The target is a putative quinol monooxygenase from Sphingomonadaceae, or possibly one domain of it.

Target sequence: MHALFLTHSSTPGRRDELEAVWRRHMMPAIDANDGHLVYIYSFGTDPDTVGAFQLYRSKEDADAFVQSPAYLAYLNEARPLLAHDPDVTILEPRWVKGA

Starting antibody Fv, with heavy (HC) and light (LC) chains each numbered sequentially: VH: QVQLQQSDAELVKPGASVKISCKASGYVFALSFFHWVKQKPEQGLEWIGYILLYDGGTKYNEKFKGKATLTADKSSSTAYMQLNSLTSEDSAVYFCKMWPFDYWGQGTTLTVSS VL: DIVMTQSQKFMSTSLGNRVSVTCKASQNIKYFLAWFQQKPGQSPKTLIYSASTRHSGVPDRFTGSGSGTDFTLTINNVQSEDLAEYFCQQLKSFPYTFGGGTKLEIK

In silico complex, binder last:
């Protein structure tokens, strides 16, 4: 198993637009992707922050998804809405409840 | 803006090894993949593999396993490809390319002369 | 490996004409296809990704179409700077294979 945690910082007041871009490109691709075991899309308490936790079946599945056309389309449309490119933390799961 | 600068052309003898570099200038997204592509005259393009800059994770085209070794230096934003046991079939132009944002290096010409 | 076939190796046309470059995949690759342009002595340049989405800065006269196994790059109103070789690449499954290329000439 392999995990990613991404933090997105929208420009002020544009987090709802950012979510709309994510729902258009990412949500359908994630839903159809067997390589995703868990995906949690969350608003932060900071009004401009989004956190996305992702648990993948394997590192290869993670690397393939982040190179997919859906991810590229998301990044291209999201970029004008972001204060900067997403911050990424790559994680090795040591224990998972609920599987 | 990111620019990819590859190392200079190489002229080497059969049996040698070579290490080609690809340095990214400017800001590099943490999930940036460096892909390597081989181009021989009149034979088109072949995908060699990629390396993820952040953690050094690789994927190879099976055709190039044992021939190519991909490494990266995160602190300098530089990817490397080492080619081993060179033959005339390895003479080509080698490109690095960054993903997800599409930047190509200028290419590195490798000539293996017997 | 998924084989990408560009059946026309050479094409010739006149300025202002419309040309279509075709690419066929040996199996279903959905929309996971990119088109590249390469001028002599230069690096490839991405024109189209996701089968039909133009890359930033690419003129509107370049359009990509198709899905599944059959894909087309259409160049409308061909300009002198469009003289190049055009490649498709599938991005569905490793290894990420390229088509053999199509060279476009004007005359």
């Amino acid at each position: 198993m392999h995990a990613l945690f991404l933090t997105h910082s929208s420009t002020p007041g544009r987090r709802d637009e950012l979510e709309a871009v994510w729902r258009r490109h990412m949500m359908p691709a994630i839903d159809a992707n067997d390589g995703h075991l868990v995906y949690i899309y969350s608003f932060g308490t900071d009004p401009d922050t989004v956190g996305a936790f992702q648990l993948y079946r394997s590192k290869e599945d993670a690397d393939a998804f982040v190179q997919s056309p859906a991810y590229l389309a998301y990044l291209n449309e999201a970029r004008p809405l972001l204060a900067h490119d997403p911050d990424v933390t790559i994680l090795e799961p040591r224990w998972v409840k609920g599987a | 803006q990111v620019q990819l600068q590859q190392s200079d052309a190489e002229l080497v003898k059969p049996g040698a090894s070579v290490k080609i570099s690809c340095k990214a200038s400017g800001y590099v997204f943490a999930l940036s993949f460096f892909h390597w592509v081989k181009q021989k005259p009149e034979q088109g393009l072949e995908w060699i593999g990629y390396i993820l800059l952040y953690d050094g994770g690789t994927k190879y085209n099976e055709k190039f396993k044992g021939k190519a070794t991909l490494t990266a230096d995160k602190s300098s934003s530089t990817a490397y490809m080492q080619l081993n046991s060179l033959t005339s079939e390895d003479s080509a132009v080698y490109f690095c390319k960054m993903w997800p944002f599409d930047y190509w290096g200028q290419g590195t010409t490798l000539t293996v002369s017997s | 490996d998924i084989v990408m076939t560009q059946s026309q190796k050479f094409m010739s046309t006149s300025l202002g004409n419309r040309v279509s470059v075709t690419c066929k995949a040996s199996q279903n690759i959905k929309y996971f296809l990119a088109w590249f342009q390469q001028k002599p002595g230069q690096s490839p340049k991405t024109l189209i990704y996701s089968a039909s989405t133009r890359h930033s800065g690419v003129p509107d006269r370049f359009t990509g179409s198709g899905s599944g196994t059959d894909f087309t790059l259409t160049i409308n109103n061909v300009q002198s700077e469009d003289l190049a070789e055009y490649f498709c690449q599938q991005l569905k499954s490793f290894p990420y294979t390229f088509g053999g290329g199509t060279k476009l000439e004007i005359k």

Every structure and outcome here is computed rather than measured.

## Round 1: HC Tyr50 and Phe101

Problem: HC Tyr50 rests against target Gln67, and HC Phe101 against target Leu75 and Arg79. What do HC Y50N and F101L do?

Solution: They bring a large predicted loss, with no reliable binding pose. Both edits remove an aromatic ring from the interface, and their effects cannot be separated.

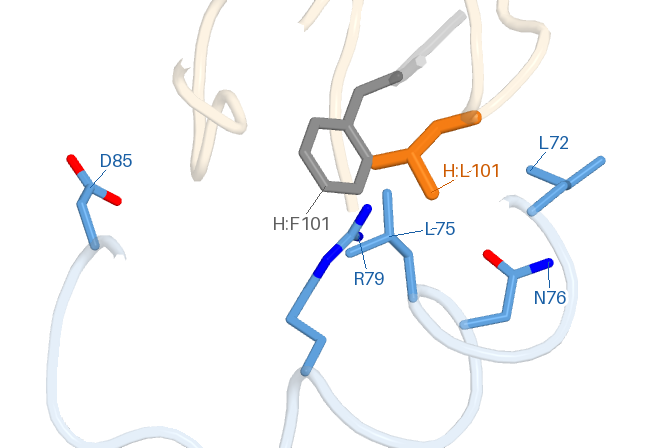
HC F101L near target Leu72, Leu75 and Arg79, with the old side chain gray, the new one orange and target residues blue. Only one of the repeated predictions is pictured each time, with dashes for its possible hydrogen bonds; only those that persist from model to model count as bonds in the text.

## Round 2: LC Tyr31 and Phe94

Problem: LC Tyr31 grazes target Pro69, and LC Phe94 grazes target Glu60. How do LC Y31N and F94L fare?

Solution: The pair is predicted to stabilize the complex and becomes the running best. LC Asn31 settles against target Pro69, LC Leu94 makes no lasting contact, and LC Phe32 now reaches target Ser68. Smaller side chains may let the light chain sit more snugly.

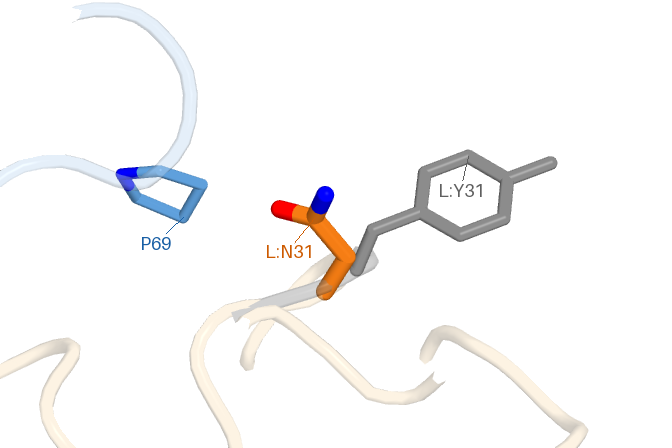
LC Y31N beside target Pro69.

## Round 3: HC Tyr50 and LC Phe32

Problem: HC Tyr50 now only brushes target Asp63 and Gln67, while LC Phe32 covers target Ser68 and Pro69. What follows from HC Y50T with LC F32I?

Solution: The predicted loss is large, and no dependable pose emerges. Aromatic rings stack well on proline, which isoleucine may not reproduce, but the HC edit could also be responsible.

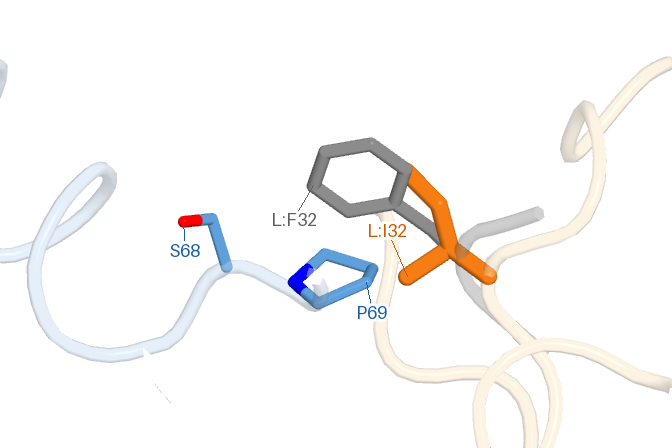
LC F32I with target Ser68 and Pro69.

## Round 4: HC Trp99 and LC Tyr49

Problem: HC Trp99 contacts target Val66, Gln67, Tyr71 and Leu72. LC Tyr49 touches target Leu72 and hydrogen-bonds to target Asn76. What about HC W99V with LC Y49M?

Solution: Predicted binding is essentially unchanged, so the running best stays. HC Val99 keeps only target Leu72, LC Met49 has no steady partner, and HC Tyr50 leans on target Gln67. The contacts do not explain why losing so much costs so little.

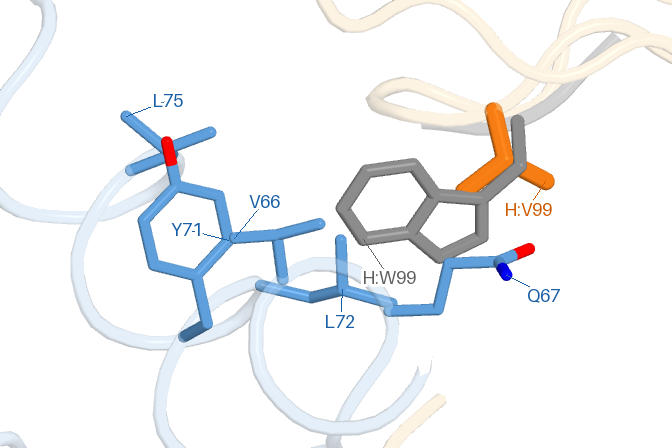
HC W99V among target Val66, Gln67, Tyr71 and Leu72.

## Round 5: HC Phe33 and LC Tyr96

Problem: HC Phe33 lies across target Asp63, Val66 and Gln67, and LC Tyr96 skims that glutamine. What do HC F33S and LC Y96L change?

Solution: They are predicted to destabilize the complex severely, leaving its pose uncertain. Serine is probably too small to cover this stretch of helix, though its effect is not isolated.

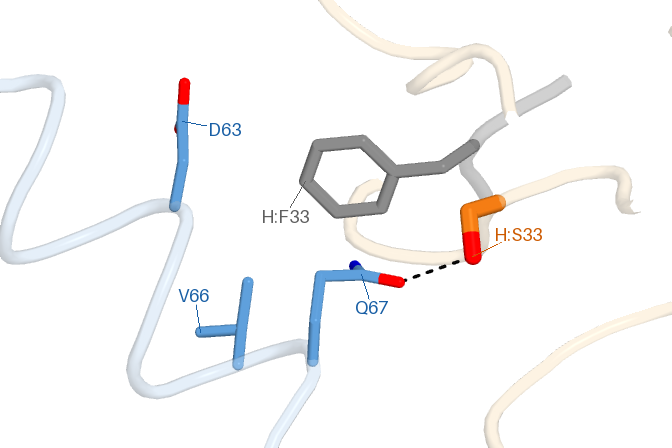
HC F33S facing target Asp63, Val66 and Gln67.

## Round 6: HC Leu52 and Gly57

Problem: HC Leu52 lightly touches target Lys59, Asp63 and Ile90, and HC Gly57 just reaches the same lysine. How do HC L52I and G57K perform?

Solution: A large predicted loss follows, without a trustworthy pose. The new lysine may repel target Lys59, or either edit may distort the CDR-H2 loop.

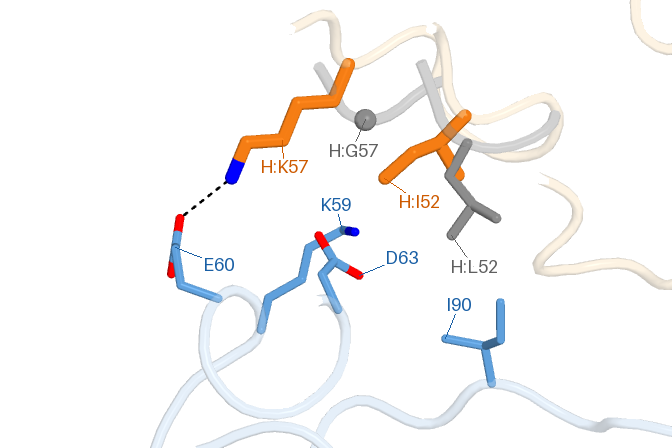
HC G57K and L52I near target Lys59, Asp63 and Ile90.

## Round 7: HC Phe101 and LC Tyr96

Problem: HC Phe101 sits against target Leu72, Leu75, Asn76 and Arg79, while LC Tyr96 grazes target Gln67. What comes of HC F101H with LC Y96R?

Solution: The result is a predicted loss. HC His101 only brushes target Arg79 and Asp85, and LC Arg96 remains marginal. LC Phe32 and Ser50 lose target Ser68 and Pro69 respectively, so a looser light chain may be the cause.

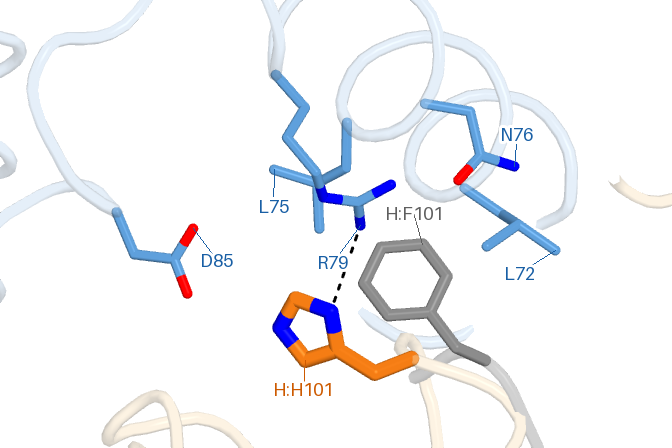
HC F101H near target Leu75, Arg79 and Asp85.

## Round 8: HC Phe33 and Phe101

Problem: HC Phe33 covers target Asp63, Val66 and Gln67, and HC Phe101 meets target Leu72, Leu75, Asn76 and Arg79. What happens with HC F33Q and F101L?

Solution: The complex is predicted to be strongly destabilized, with no credible pose. Both polar replacements for HC Phe33 accompany large losses, suggesting that its ring matters, although neither comes alone.

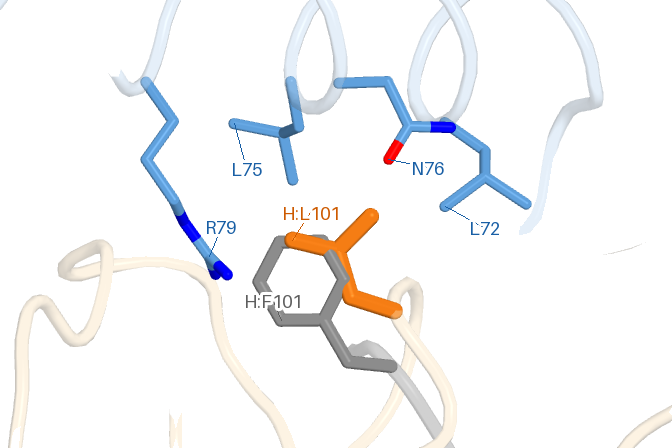
HC F101L with target Leu72, Leu75, Asn76 and Arg79.

## Round 9: LC Tyr49

Problem: LC Tyr49, a framework residue, contacts target Leu72 and hydrogen-bonds to target Asn76. What does LC Y49W do?

Solution: This single edit gives a large predicted loss. The pose shifts, the tryptophan finds no stable contact, and HC Ala30 leaves target Val88. The double ring is probably too bulky here.

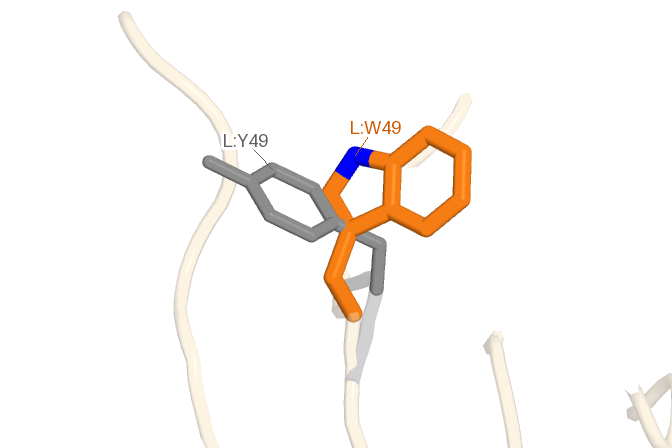
LC Y49W, with the earlier binder overlaid on the variant's pose and no target residue near enough to draw.

## Round 10: HC Leu31 and Phe101

Problem: HC Leu31 nestles against target Val66 and Val88, and HC Phe101 against target Leu72, Leu75, Asn76 and Arg79. How do HC L31F and F101L compare?

Solution: They are predicted to destabilize the complex. HC Phe31 adds target Leu4 and Ile90, but HC Leu101 only skims target Arg79, and HC Ala30 loses target Val88. The larger ring may displace its neighbor, though either edit could be at fault.

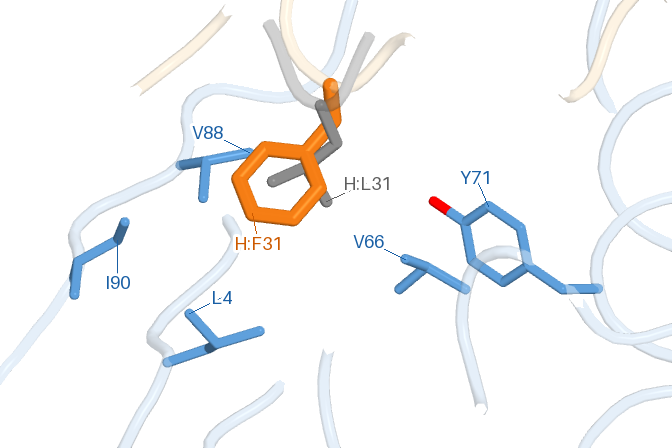
HC L31F among target Leu4, Val66, Val88 and Ile90.

## Round 11: HC Tyr27 and Phe29

Problem: HC Tyr27 leans on target Asp85, and HC Phe29 on target Pro86. What is the effect of HC Y27W and F29N?

Solution: The pair produces a large predicted loss and no reliable pose. Tryptophan may crowd this target loop, or asparagine may give up needed nonpolar surface.

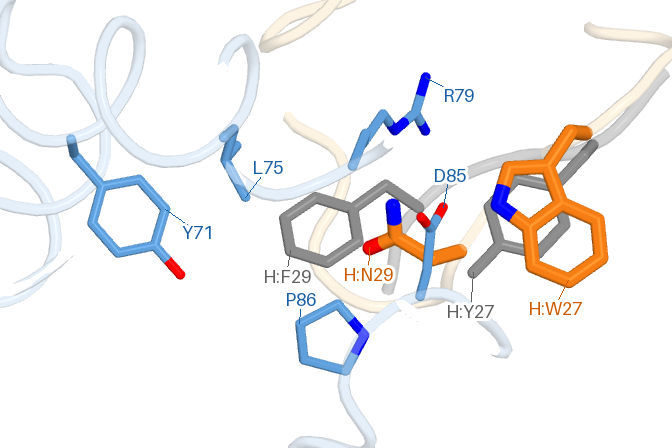
HC F29N and Y27W, overlaid on the earlier design's pose near target Leu75, Asp85 and Pro86.

## Round 12: LC Ser50

Problem: LC Ser50 touches target Pro69. How does LC S50N fare?

Solution: It is a predicted loss. The asparagine keeps that contact and adds a hydrogen bond to the proline's backbone, yet HC Phe101 loses target Leu72 and Asn76. The longer side chain may nudge the helix away, outweighing the new bond.

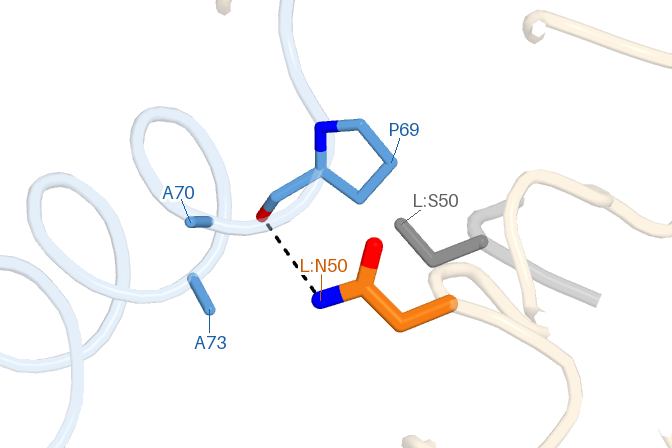
LC S50N beside target Pro69, Ala70 and Ala73.

## Round 13: HC Ala30 and Phe101

Problem: HC Ala30 meets target Val88, while HC Phe101 contacts target Leu72, Leu75, Asn76 and Arg79. What do HC A30V and F101N bring?

Solution: A predicted gain makes this the running best. HC Val30 stays on target Val88, while HC Asn101 has no persistent contact. HC Phe29 gains target Tyr71, HC Tyr54 gains target Val88, and HC Tyr50 hydrogen-bonds to target Asp63. Valine may fit the nonpolar strand better, but neither edit can be credited alone.

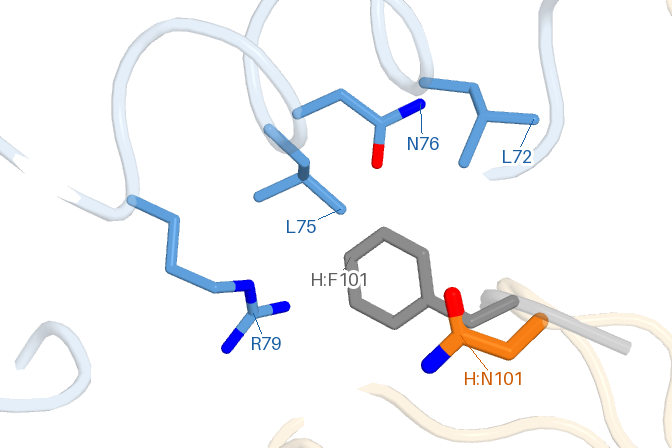
HC F101N near target Leu72, Leu75, Asn76 and Arg79.

## Round 14: LC Tyr49

Problem: LC Tyr49 still touches target Leu72 and hydrogen-bonds to target Asn76. What about LC Y49L?

Solution: The edit is predicted to stabilize the complex and joins the running best. Leucine keeps target Leu72 and gives up the hydrogen bond. Compact nonpolar contact seems to matter more here, consistent with methionine being tolerated in a pair and tryptophan faring badly.

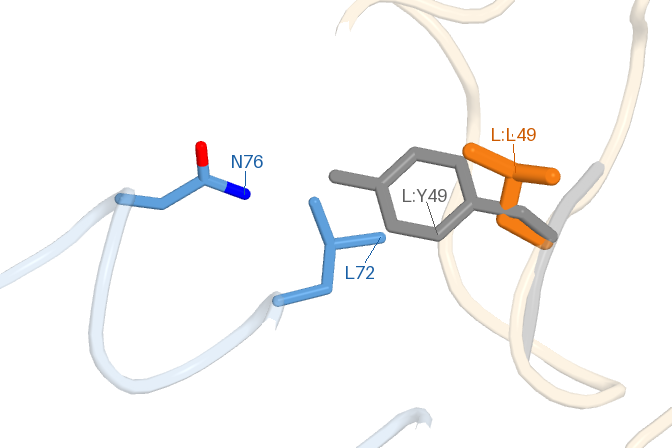
LC Y49L with target Leu72 and Asn76.

## Round 15: HC Val28 and Phe29

Problem: HC Val28 grazes target Asp85, and HC Phe29 rests on target Tyr71, Leu75 and Asp85. What follows from HC V28Q and F29Y?

Solution: With no clear predicted change, the running best stands. HC Gln28 remains peripheral. HC Tyr29 keeps target Tyr71 and Leu75 and hydrogen-bonds to the former, but loses target Asp85. Keeping the ring probably preserves the main packing.

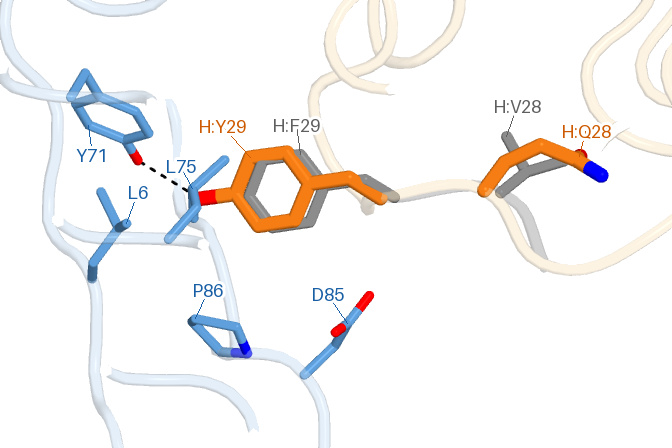
HC F29Y and V28Q near target Tyr71, Leu75 and Asp85.

## Round 16: HC Asp55

Problem: HC Asp55 forms a salt bridge with target Lys59 and touches target Ile90. What does HC D55S do?

Solution: Alone, it causes a large predicted loss and leaves the pose unresolved. Neutral serine cannot form the salt bridge, which likely anchors this loop.

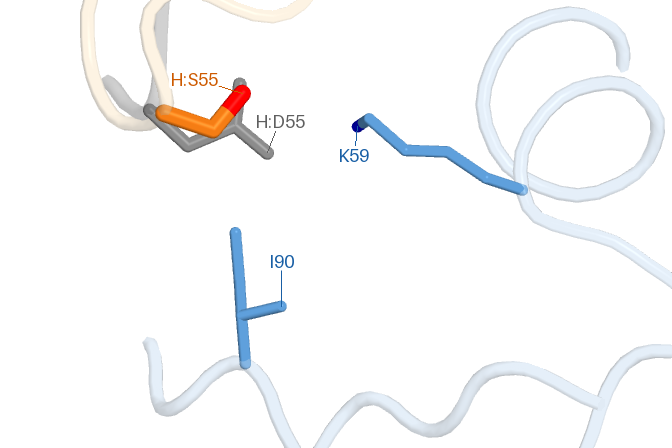
HC D55S, overlaid on the earlier design's pose beside target Lys59 and Ile90.

## Round 17: HC Trp99 and LC Phe32

Problem: HC Trp99 contacts target Gln67 and Leu72, and LC Phe32 covers target Ser68 and Pro69. How do HC W99A and LC F32N perform?

Solution: They are predicted to destabilize the complex greatly. HC Ala99 keeps only target Gln67, and LC Asn32 has no steady partner. A salt bridge forms between LC Lys30 and target Asp34, but the one between HC Lys59 and target Glu60 breaks. Since valine is tolerated at HC 99 in round 4, alanine may be too small, or the lost LC ring may matter more.

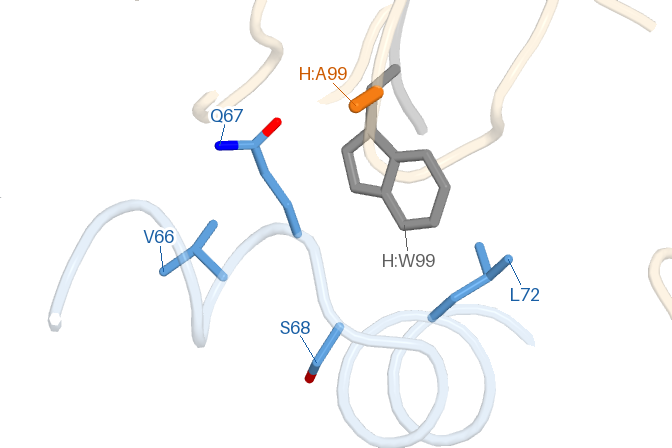
HC W99A among target Val66, Gln67, Ser68 and Leu72.

## What the predictions favor

The overall best comes from round 14. It carries HC A30V and F101N with LC Y31N, Y49L and F94L, a large predicted gain over the start.

Final sequence: VH: QVQLQQSDAELVKPGASVKISCKASGYVFVLSFFHWVKQKPEQGLEWIGYILLYDGGTKYNEKFKGKATLTADKSSSTAYMQLNSLTSEDSAVYFCKMWPNDYWGQGTTLTVSS VL: DIVMTQSQKFMSTSLGNRVSVTCKASQNIKNFLAWFQQKPGQSPKTLILSASTRHSGVPDRFTGSGSGTDFTLTINNVQSEDLAEYFCQQLKSLPYTFGGGTKLEIK

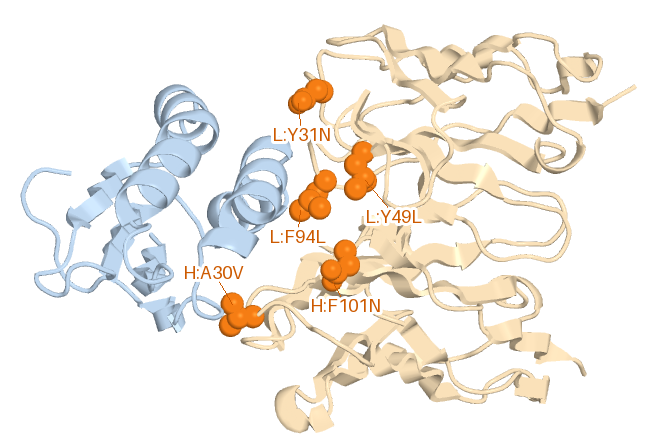
The final complex, with the target pale blue, the binder pale orange and side chains that differ from the start as orange spheres.

Single edits give the clearest guidance. The predictions favor acidic HC Asp55 opposite target Lys59, compact LC Leu49 against target Leu72, and small LC Ser50 beside target Pro69.

Paired edits suggest keeping aromatic rings at HC 33 and 50 along target Asp63 to Gln67, at HC 29 by target Tyr71 and Leu75, and at LC 32 over target Pro69. Aliphatic HC Val30 and Leu31 suit target Val88, and HC 99 seems to need enough nonpolar bulk to reach target Leu72. HC 101 can do without its ring, at least as asparagine alongside HC Val30. The final model also pairs HC Lys59 with target Glu60 and hydrogen-bonds HC His35 to target Gln67, though neither position is varied.

The predictions disfavor tryptophan at LC 49, asparagine at LC 50, serine at HC 55 and, less certainly, lysine at HC 57. An added hydrogen bond or extra contacts need not improve predicted binding when neighboring residues lose their hold.